How does a small protein grip a mostly helical surface on which hydrophobic side chains lie among amides and charged arginines? Covering the nonpolar groups shelters them from water, but any polar group buried along the way needs a new partner. That is the problem this site, on a transcriptional regulator from Pseudomonadota, poses for an 84-residue minibinder.

Target sequence, possibly a single domain of the protein: MNIGKAAKASKVSAKMIRYYEQIGLIPAASRTDSGYRAYTQADVNQLHFIRRARVNQLHFIRRAARAISAFQLLKSATY

Starting binder: SKEADRFFDNQKKGFLAVVAQRGDPKAGARILLVLMKNRREDNPDVTDAQAQKFLDELKAAGEDPVAQFAAYRRFVLRVVRSRQ

All structures and outcomes here are computed rather than measured, and each change in binding reflects how a structure prediction model rates the mutant's interface. Mutations are always in the binder. Each mutant is compared with the parent sequence, the best design so far, which is initially the starting binder.

Is predicted binding tighter or looser after F15L+R39Q+Y72I? In the parent sequence, F15 in helix 1 rests on target F49, R39 in helix 2 meets target I61, and Y72 in helix 4 hydrogen-bonds to target Q57.

Result: Much looser, and the model cannot place the binder reliably. Disturbing three helices at once may remove too much support, but no single mutation can be blamed.

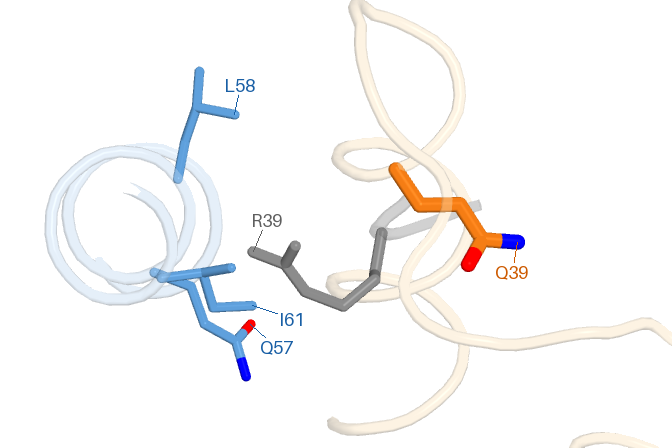
R39Q overlaid on the parent's pose near target Q57, L58 and I61, with the old side chain gray, the new one orange and target residues blue. The close-ups each come from a single predicted structure, whose polar contacts are dashed; the text counts only contacts that most of the models share.

Were the binder to carry L35G+R83M, how would it fare against the parent sequence? L35 in helix 2 sits against target F49, I50 and A53, while R83 in helix 4 only grazes target I61 and A65.

Result: Likely far worse, with no dependable binding mode predicted. L35G is the stronger suspect, since glycine both removes a hydrophobic side chain and tends to destabilize helices.

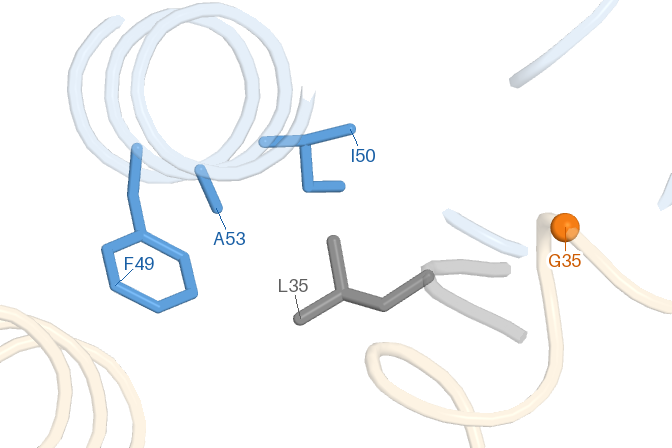
L35G overlaid on the parent's pose, with target F49, I50 and A53.

Say we put V18I into helix 1, where valine touches target Q46 and F49. Is the prediction a gain, a loss, or no real change in binding?

Result: No real change, so valine stays. I18 keeps both contacts and also reaches target N45, but one extra carbon beside a polar amide apparently adds little.

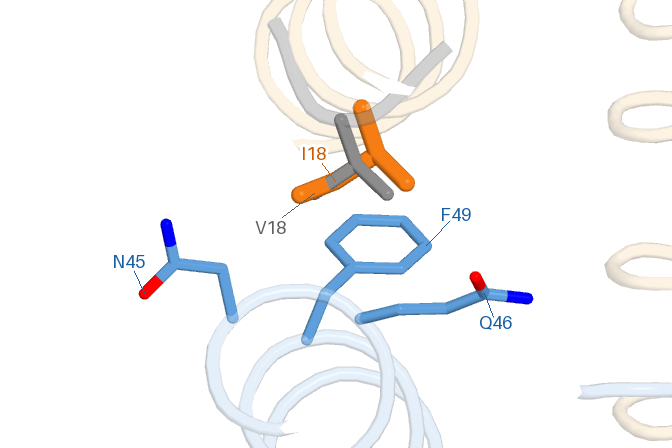
V18I with target N45, Q46 and F49.

Claim: R22E+I31L+N43F and the parent sequence are predicted to bind about equally. True or false? R22 in helix 1 forms a salt bridge with target D43 and hydrogen bonds with target Q46 and the A42 backbone. I31 in helix 2 contacts target Q46 and F49, and the binder's loop residue N43 brushes target I61.

Result: False; the mutant is predicted to bind far worse, and its placement is uncertain. Glutamate facing target D43 plausibly turns attraction into repulsion, though the other mutations may contribute.

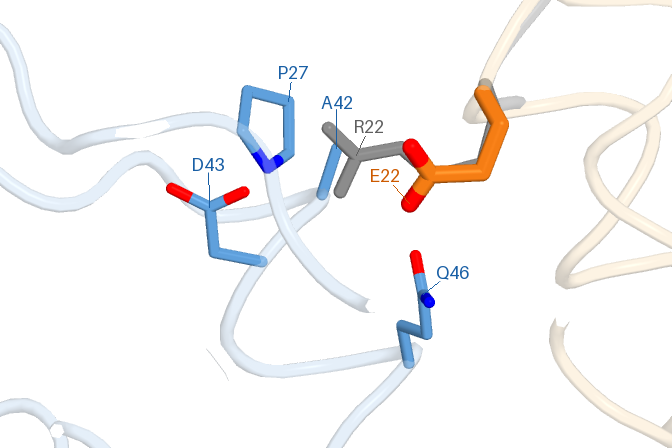
R22E overlaid on the parent's pose, with target P27, A42, D43 and Q46.

Does A4L+L35D+R39K compromise recognition of the target? A4 in helix 1 lies against target F60, L35 against target F49, I50 and A53, and R39 against target I61.

Result: Yes, predicted recognition is badly compromised, and no convincing complex emerges. Burying aspartate in a nonpolar patch should be costly. Both mutants lacking L35 thus fare poorly, although neither changes it alone.

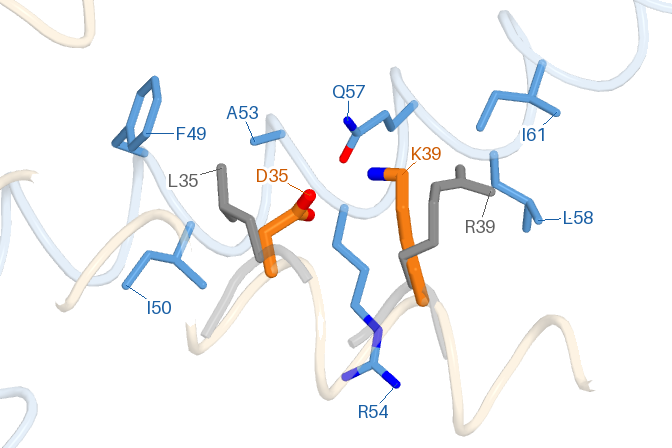
R39K and L35D overlaid on the parent's pose, with target F49, I50, A53 and I61 among the residues drawn.

Tighter or looser modelled binding after F7M+N38T+D42K? F7 in helix 1 contacts target N56, Q57 and F60. In helix 2, N38 leans on target R54, and D42 forms a salt bridge with that same arginine.

Result: Looser, with the binder's position in doubt. Lysine may be repelled by target R54, and threonine suits helices poorly, but these effects cannot be separated from that of F7M.

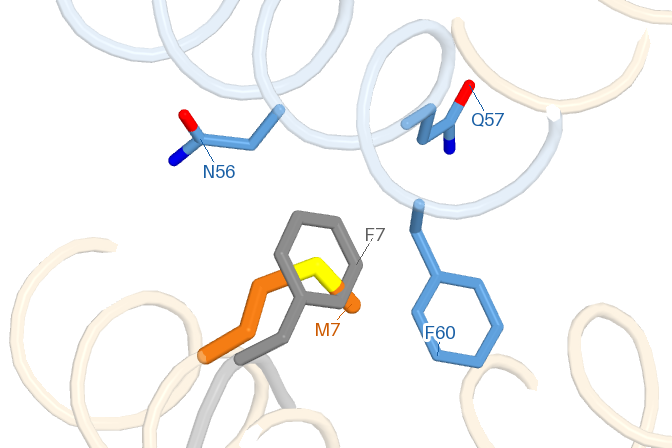
F7M with target N56, Q57 and F60.

Were the binder to carry F7L alone, replacing the ring that meets target N56, Q57 and F60, how would it fare in the prediction?

Result: Likely better, and this mutant becomes the parent sequence. L7 touches target F60 and R63, while Y72 loses its hold on target Q57 and Q21 no longer rests against target N45. Leucine may fit more easily in this particular setting, but the contacts do not explain the gain.

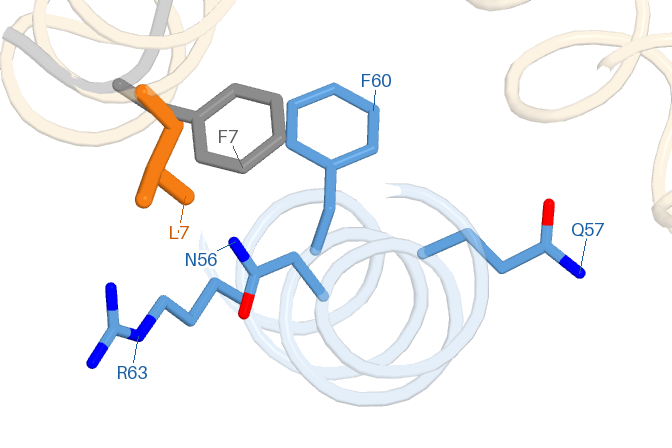
F7L with target N56, Q57, F60 and R63.

Say we introduce R39L+E41Q into helix 2. R39 now lies against target Q57, and E41 forms a salt bridge with target R54. Gain, loss, or no real change?

Result: A predicted gain, and both mutations are carried forward. L39 contacts target Q57 and I61, while Q41 hardly reaches target R54. Y72 recovers its hydrogen bond to target Q57, and R83 settles against target I61. Leucine probably suits this partly nonpolar spot better than arginine, and the E41 salt bridge appears dispensable.

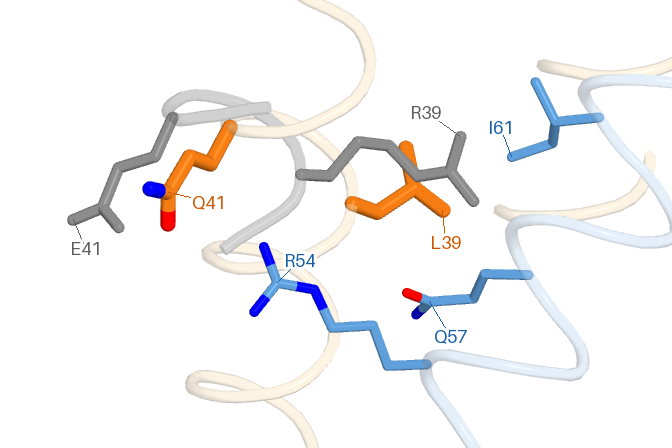
R39L and E41Q with target R54, Q57 and I61.

Claim: L7E+R22E leaves predicted binding about equal to that of the parent sequence. True or false? L7 touches target F60, while R22 lies on target P27 and A42, pairs with target D43 and hydrogen-bonds to target Q46.

Result: False; modelled binding is far worse. E7 sits against target N56 and F60, and E22 only skims target A42 and Q46. The lost polar links at position 22 and a new charge beside an aromatic ring are both plausible causes.

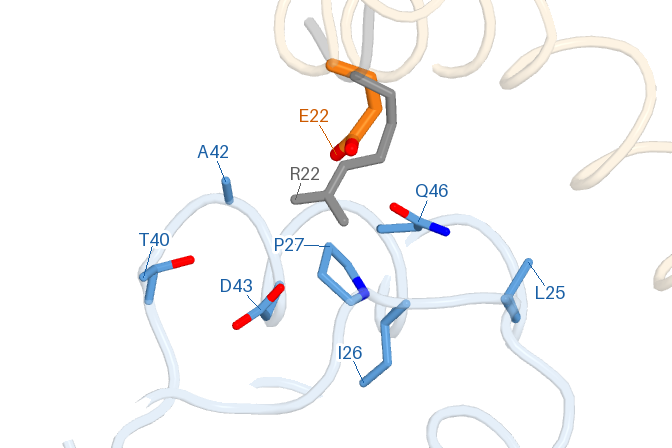
R22E with nearby target residues including P27, A42, D43 and Q46.

Does L7F+V18Y+R83L compromise recognition of the target? At present, L7 contacts target F60, V18 contacts target Q46 and F49, and R83 contacts target I61.

Result: No, predicted recognition improves, and this becomes the parent sequence. F7 again spans target N56, Q57 and F60, and L83 meets target A65. Y18 lies against target Q46, F49 and I50 and hydrogen-bonds to the backbone of target L25. New backbone hydrogen bonds also join R22 to target G24 and L25, and Q11 to target A53, while F15 and Q21 lose contacts. Tyrosine may help by linking a target helix to the neighboring loop, though its share is not isolated. The return of F7 suggests that leucine's earlier advantage depends on context or is outweighed here.

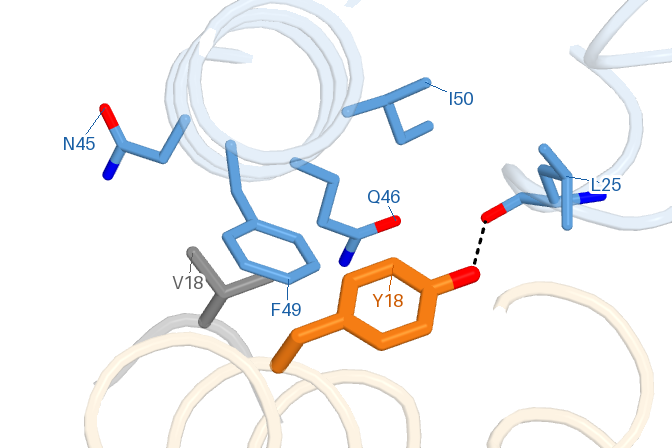
V18Y with target L25, N45, Q46, F49 and I50.

Should we expect tighter or looser binding after Y18F+R22H? Both parent residues hydrogen-bond to the backbone of target L25, and R22 also bonds to that of target G24 while lying along target L25, I26, P27 and Q46.

Result: Much looser in the model. F18 keeps the ring's packing but has no hydroxyl to offer, and H22 retains only target L25, including a backbone hydrogen bond. Together they probably weaken the hold on the target's loop.

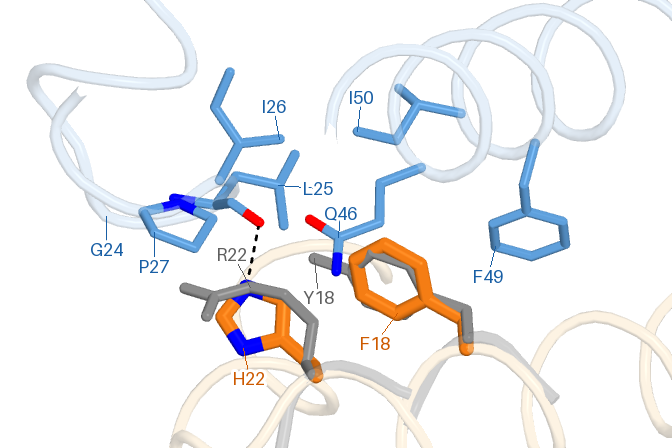
R22H and Y18F with target G24 through P27, Q46, F49 and I50.

Were the binder to carry K37S, how would it compare with the parent sequence? K37 in helix 2 donates a hydrogen bond to target Y19.

Result: Likely on par, the model predicts, so the mutation is not kept. S37 has no lasting contact, and L35 picks up target Q57. The lysine's hydrogen bond may be worth little because water can replace it.

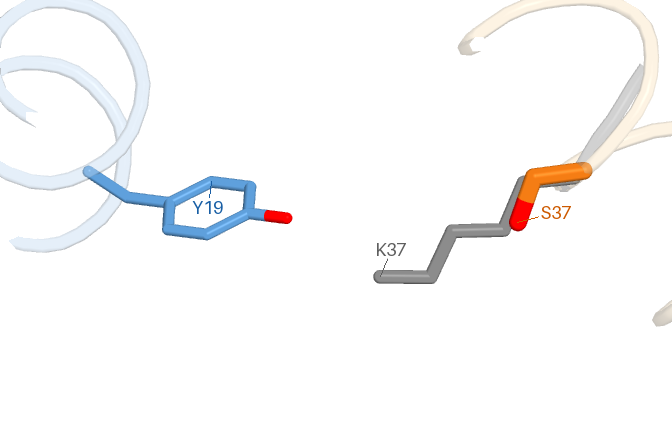
K37S with target Y19.

Say we build in E3T+F7L+L39W. E3 in helix 1 forms a salt bridge with target R63, F7 covers target N56, Q57 and F60, and L39 meets target Q57 and I61. Gain, loss, or no real change?

Result: A large predicted loss. T3 makes no steady contact, L7 touches target H59 and F60, and W39 adds target F60 to leucine's contacts. Q11 lets go of target A53, and Y18 of target I50. Since F7L alone helps an earlier parent, suspicion falls more on tryptophan's bulk or the missing salt bridge.

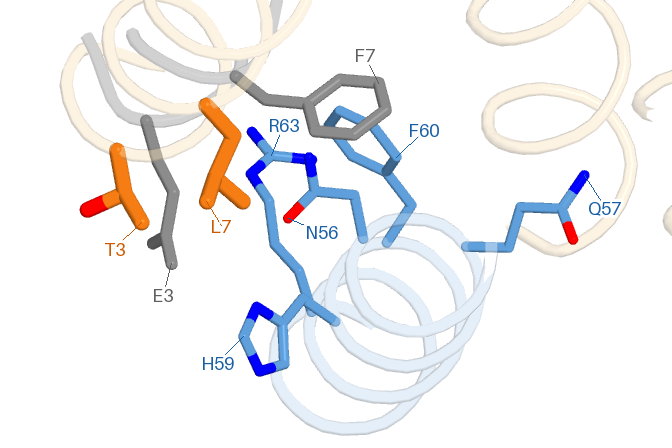
F7L and E3T with target N56, Q57, H59, F60 and R63.

Claim: Q11E+L83E and the parent sequence bind about equally in the model. True or false? Q11 in helix 1 hydrogen-bonds to the backbone of target A53, and L83 rests on target A65.

Result: True, and the parent sequence stands. E11 hydrogen-bonds to target N56 instead, E83 disengages, and Q84 loses target I68. The new bond may compensate for the old, and the binder's C-terminal contacts seem to matter little.

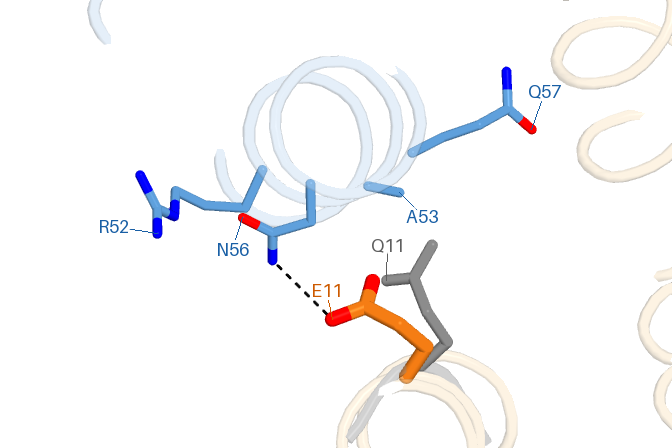
Q11E with target R52, A53, N56 and Q57.

Does R22Q+Y72F compromise recognition? R22 hydrogen-bonds to the backbone of target G24 and L25, and Y72 to target Q57.

Result: Yes, predicted recognition suffers severely, leaving no trustworthy arrangement to inspect. Glutamine lacks arginine's reach and charge, and phenylalanine lacks tyrosine's hydroxyl. R22Q seems the likelier cause, because the single F7L mutant improves despite losing the Y72 bond.

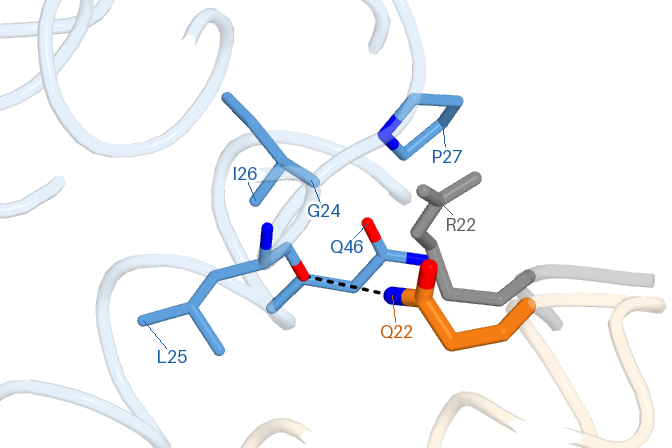
R22Q with target G24, L25, I26, P27 and Q46.

Tighter or looser computed binding after E3D+K37G? E3 pairs with target R63, and K37 hydrogen-bonds to target Y19.

Result: Neither, really, and the parent sequence is retained. D3 preserves the salt bridge, so a shorter acid apparently serves. G37 loses touch with the target while L35 gains target Q57, again suggesting that the lysine is expendable.

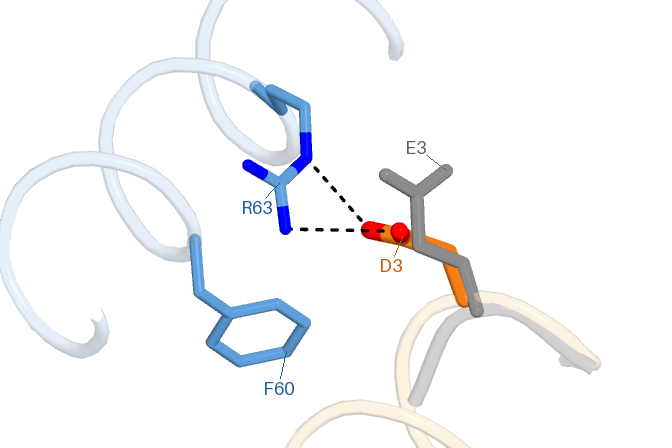
E3D with target F60 and R63.

Were the binder to carry N38E, at a position that rests against target R54, how would its predicted binding compare?

Result: Likely on par with the parent sequence, which stays. E38 adds a salt bridge to target R54, D42 gains one to target R62, and L35 reaches target Q57. However, Y18 loses target I50 and K37 loses its bond to target Y19, so the changes may cancel.

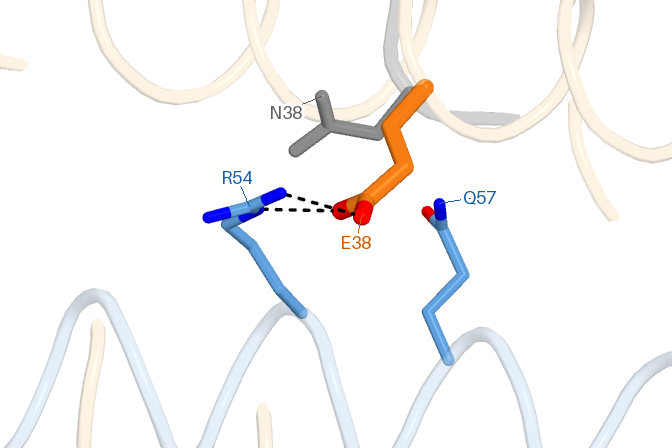
N38E with target R54 and Q57.

Say we make R22Y+L39F+D42Q. R22 holds the target loop from G24 to P27, L39 contacts target Q57 and I61, and D42 touches target L58. Gain, loss, or no real change?

Result: A large predicted loss, with no reliable docking geometry. Tyrosine probably cannot reproduce arginine's hydrogen bonds, and a ring at position 39 may crowd the interface, though each mutation's share is unknown.

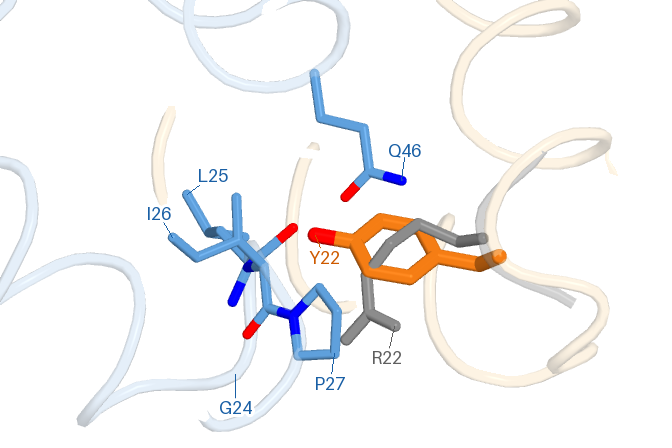
R22Y overlaid on the parent's pose, with target G24 through P27 and Q46.

The best design overall carries V18Y+R39L+E41Q+R83L, with position 7 back to phenylalanine. It is predicted to bind far better than the starting binder, and its interface is modelled with confidence.

Final binder: SKEADRFFDNQKKGFLAYVAQRGDPKAGARILLVLMKNLRQDNPDVTDAQAQKFLDELKAAGEDPVAQFAAYRRFVLRVVRSLQ

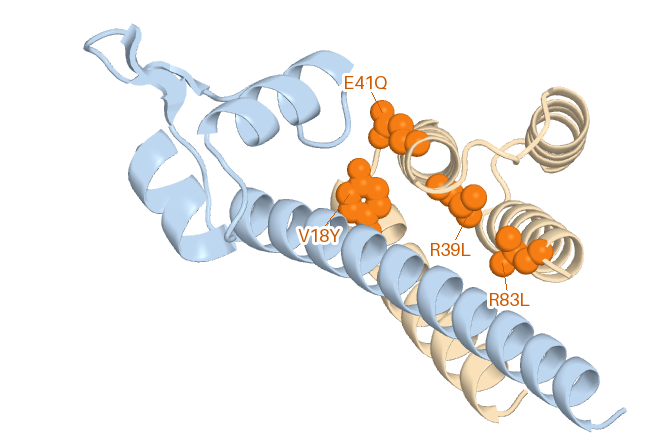
The final complex, with the target pale blue, the binder pale orange and side chains that differ from the start as orange spheres.

The predictions favor a binder that combines hydrophobic packing on the target's helical surface with hydrogen bonds to the backbone of target G24 and L25. Arginine at binder position 22 supplies such bonds, and every mutant replacing it fares far worse, although each carries other mutations too. At position 18, tyrosine offers a hydroxyl to the same loop and a ring to target F49 and I50.

In helix 2, the favored residues are leucine at 35, against target A53 and R54, and leucine at 39, against target Q57 and I61. Position 7 takes phenylalanine or leucine beside target F60, depending on context. More tentatively, the predictions support an acid at position 3 for target R63 and tyrosine at 72 for target Q57. Binder positions 11, 37, 38 and 83 tolerate at least some changes, and an added salt bridge does not guarantee a gain.

The changes to avoid, all inferred from combined mutations, are removing R22, putting glycine or aspartate at position 35, placing glutamate at position 7, and crowding position 39 with an aromatic ring.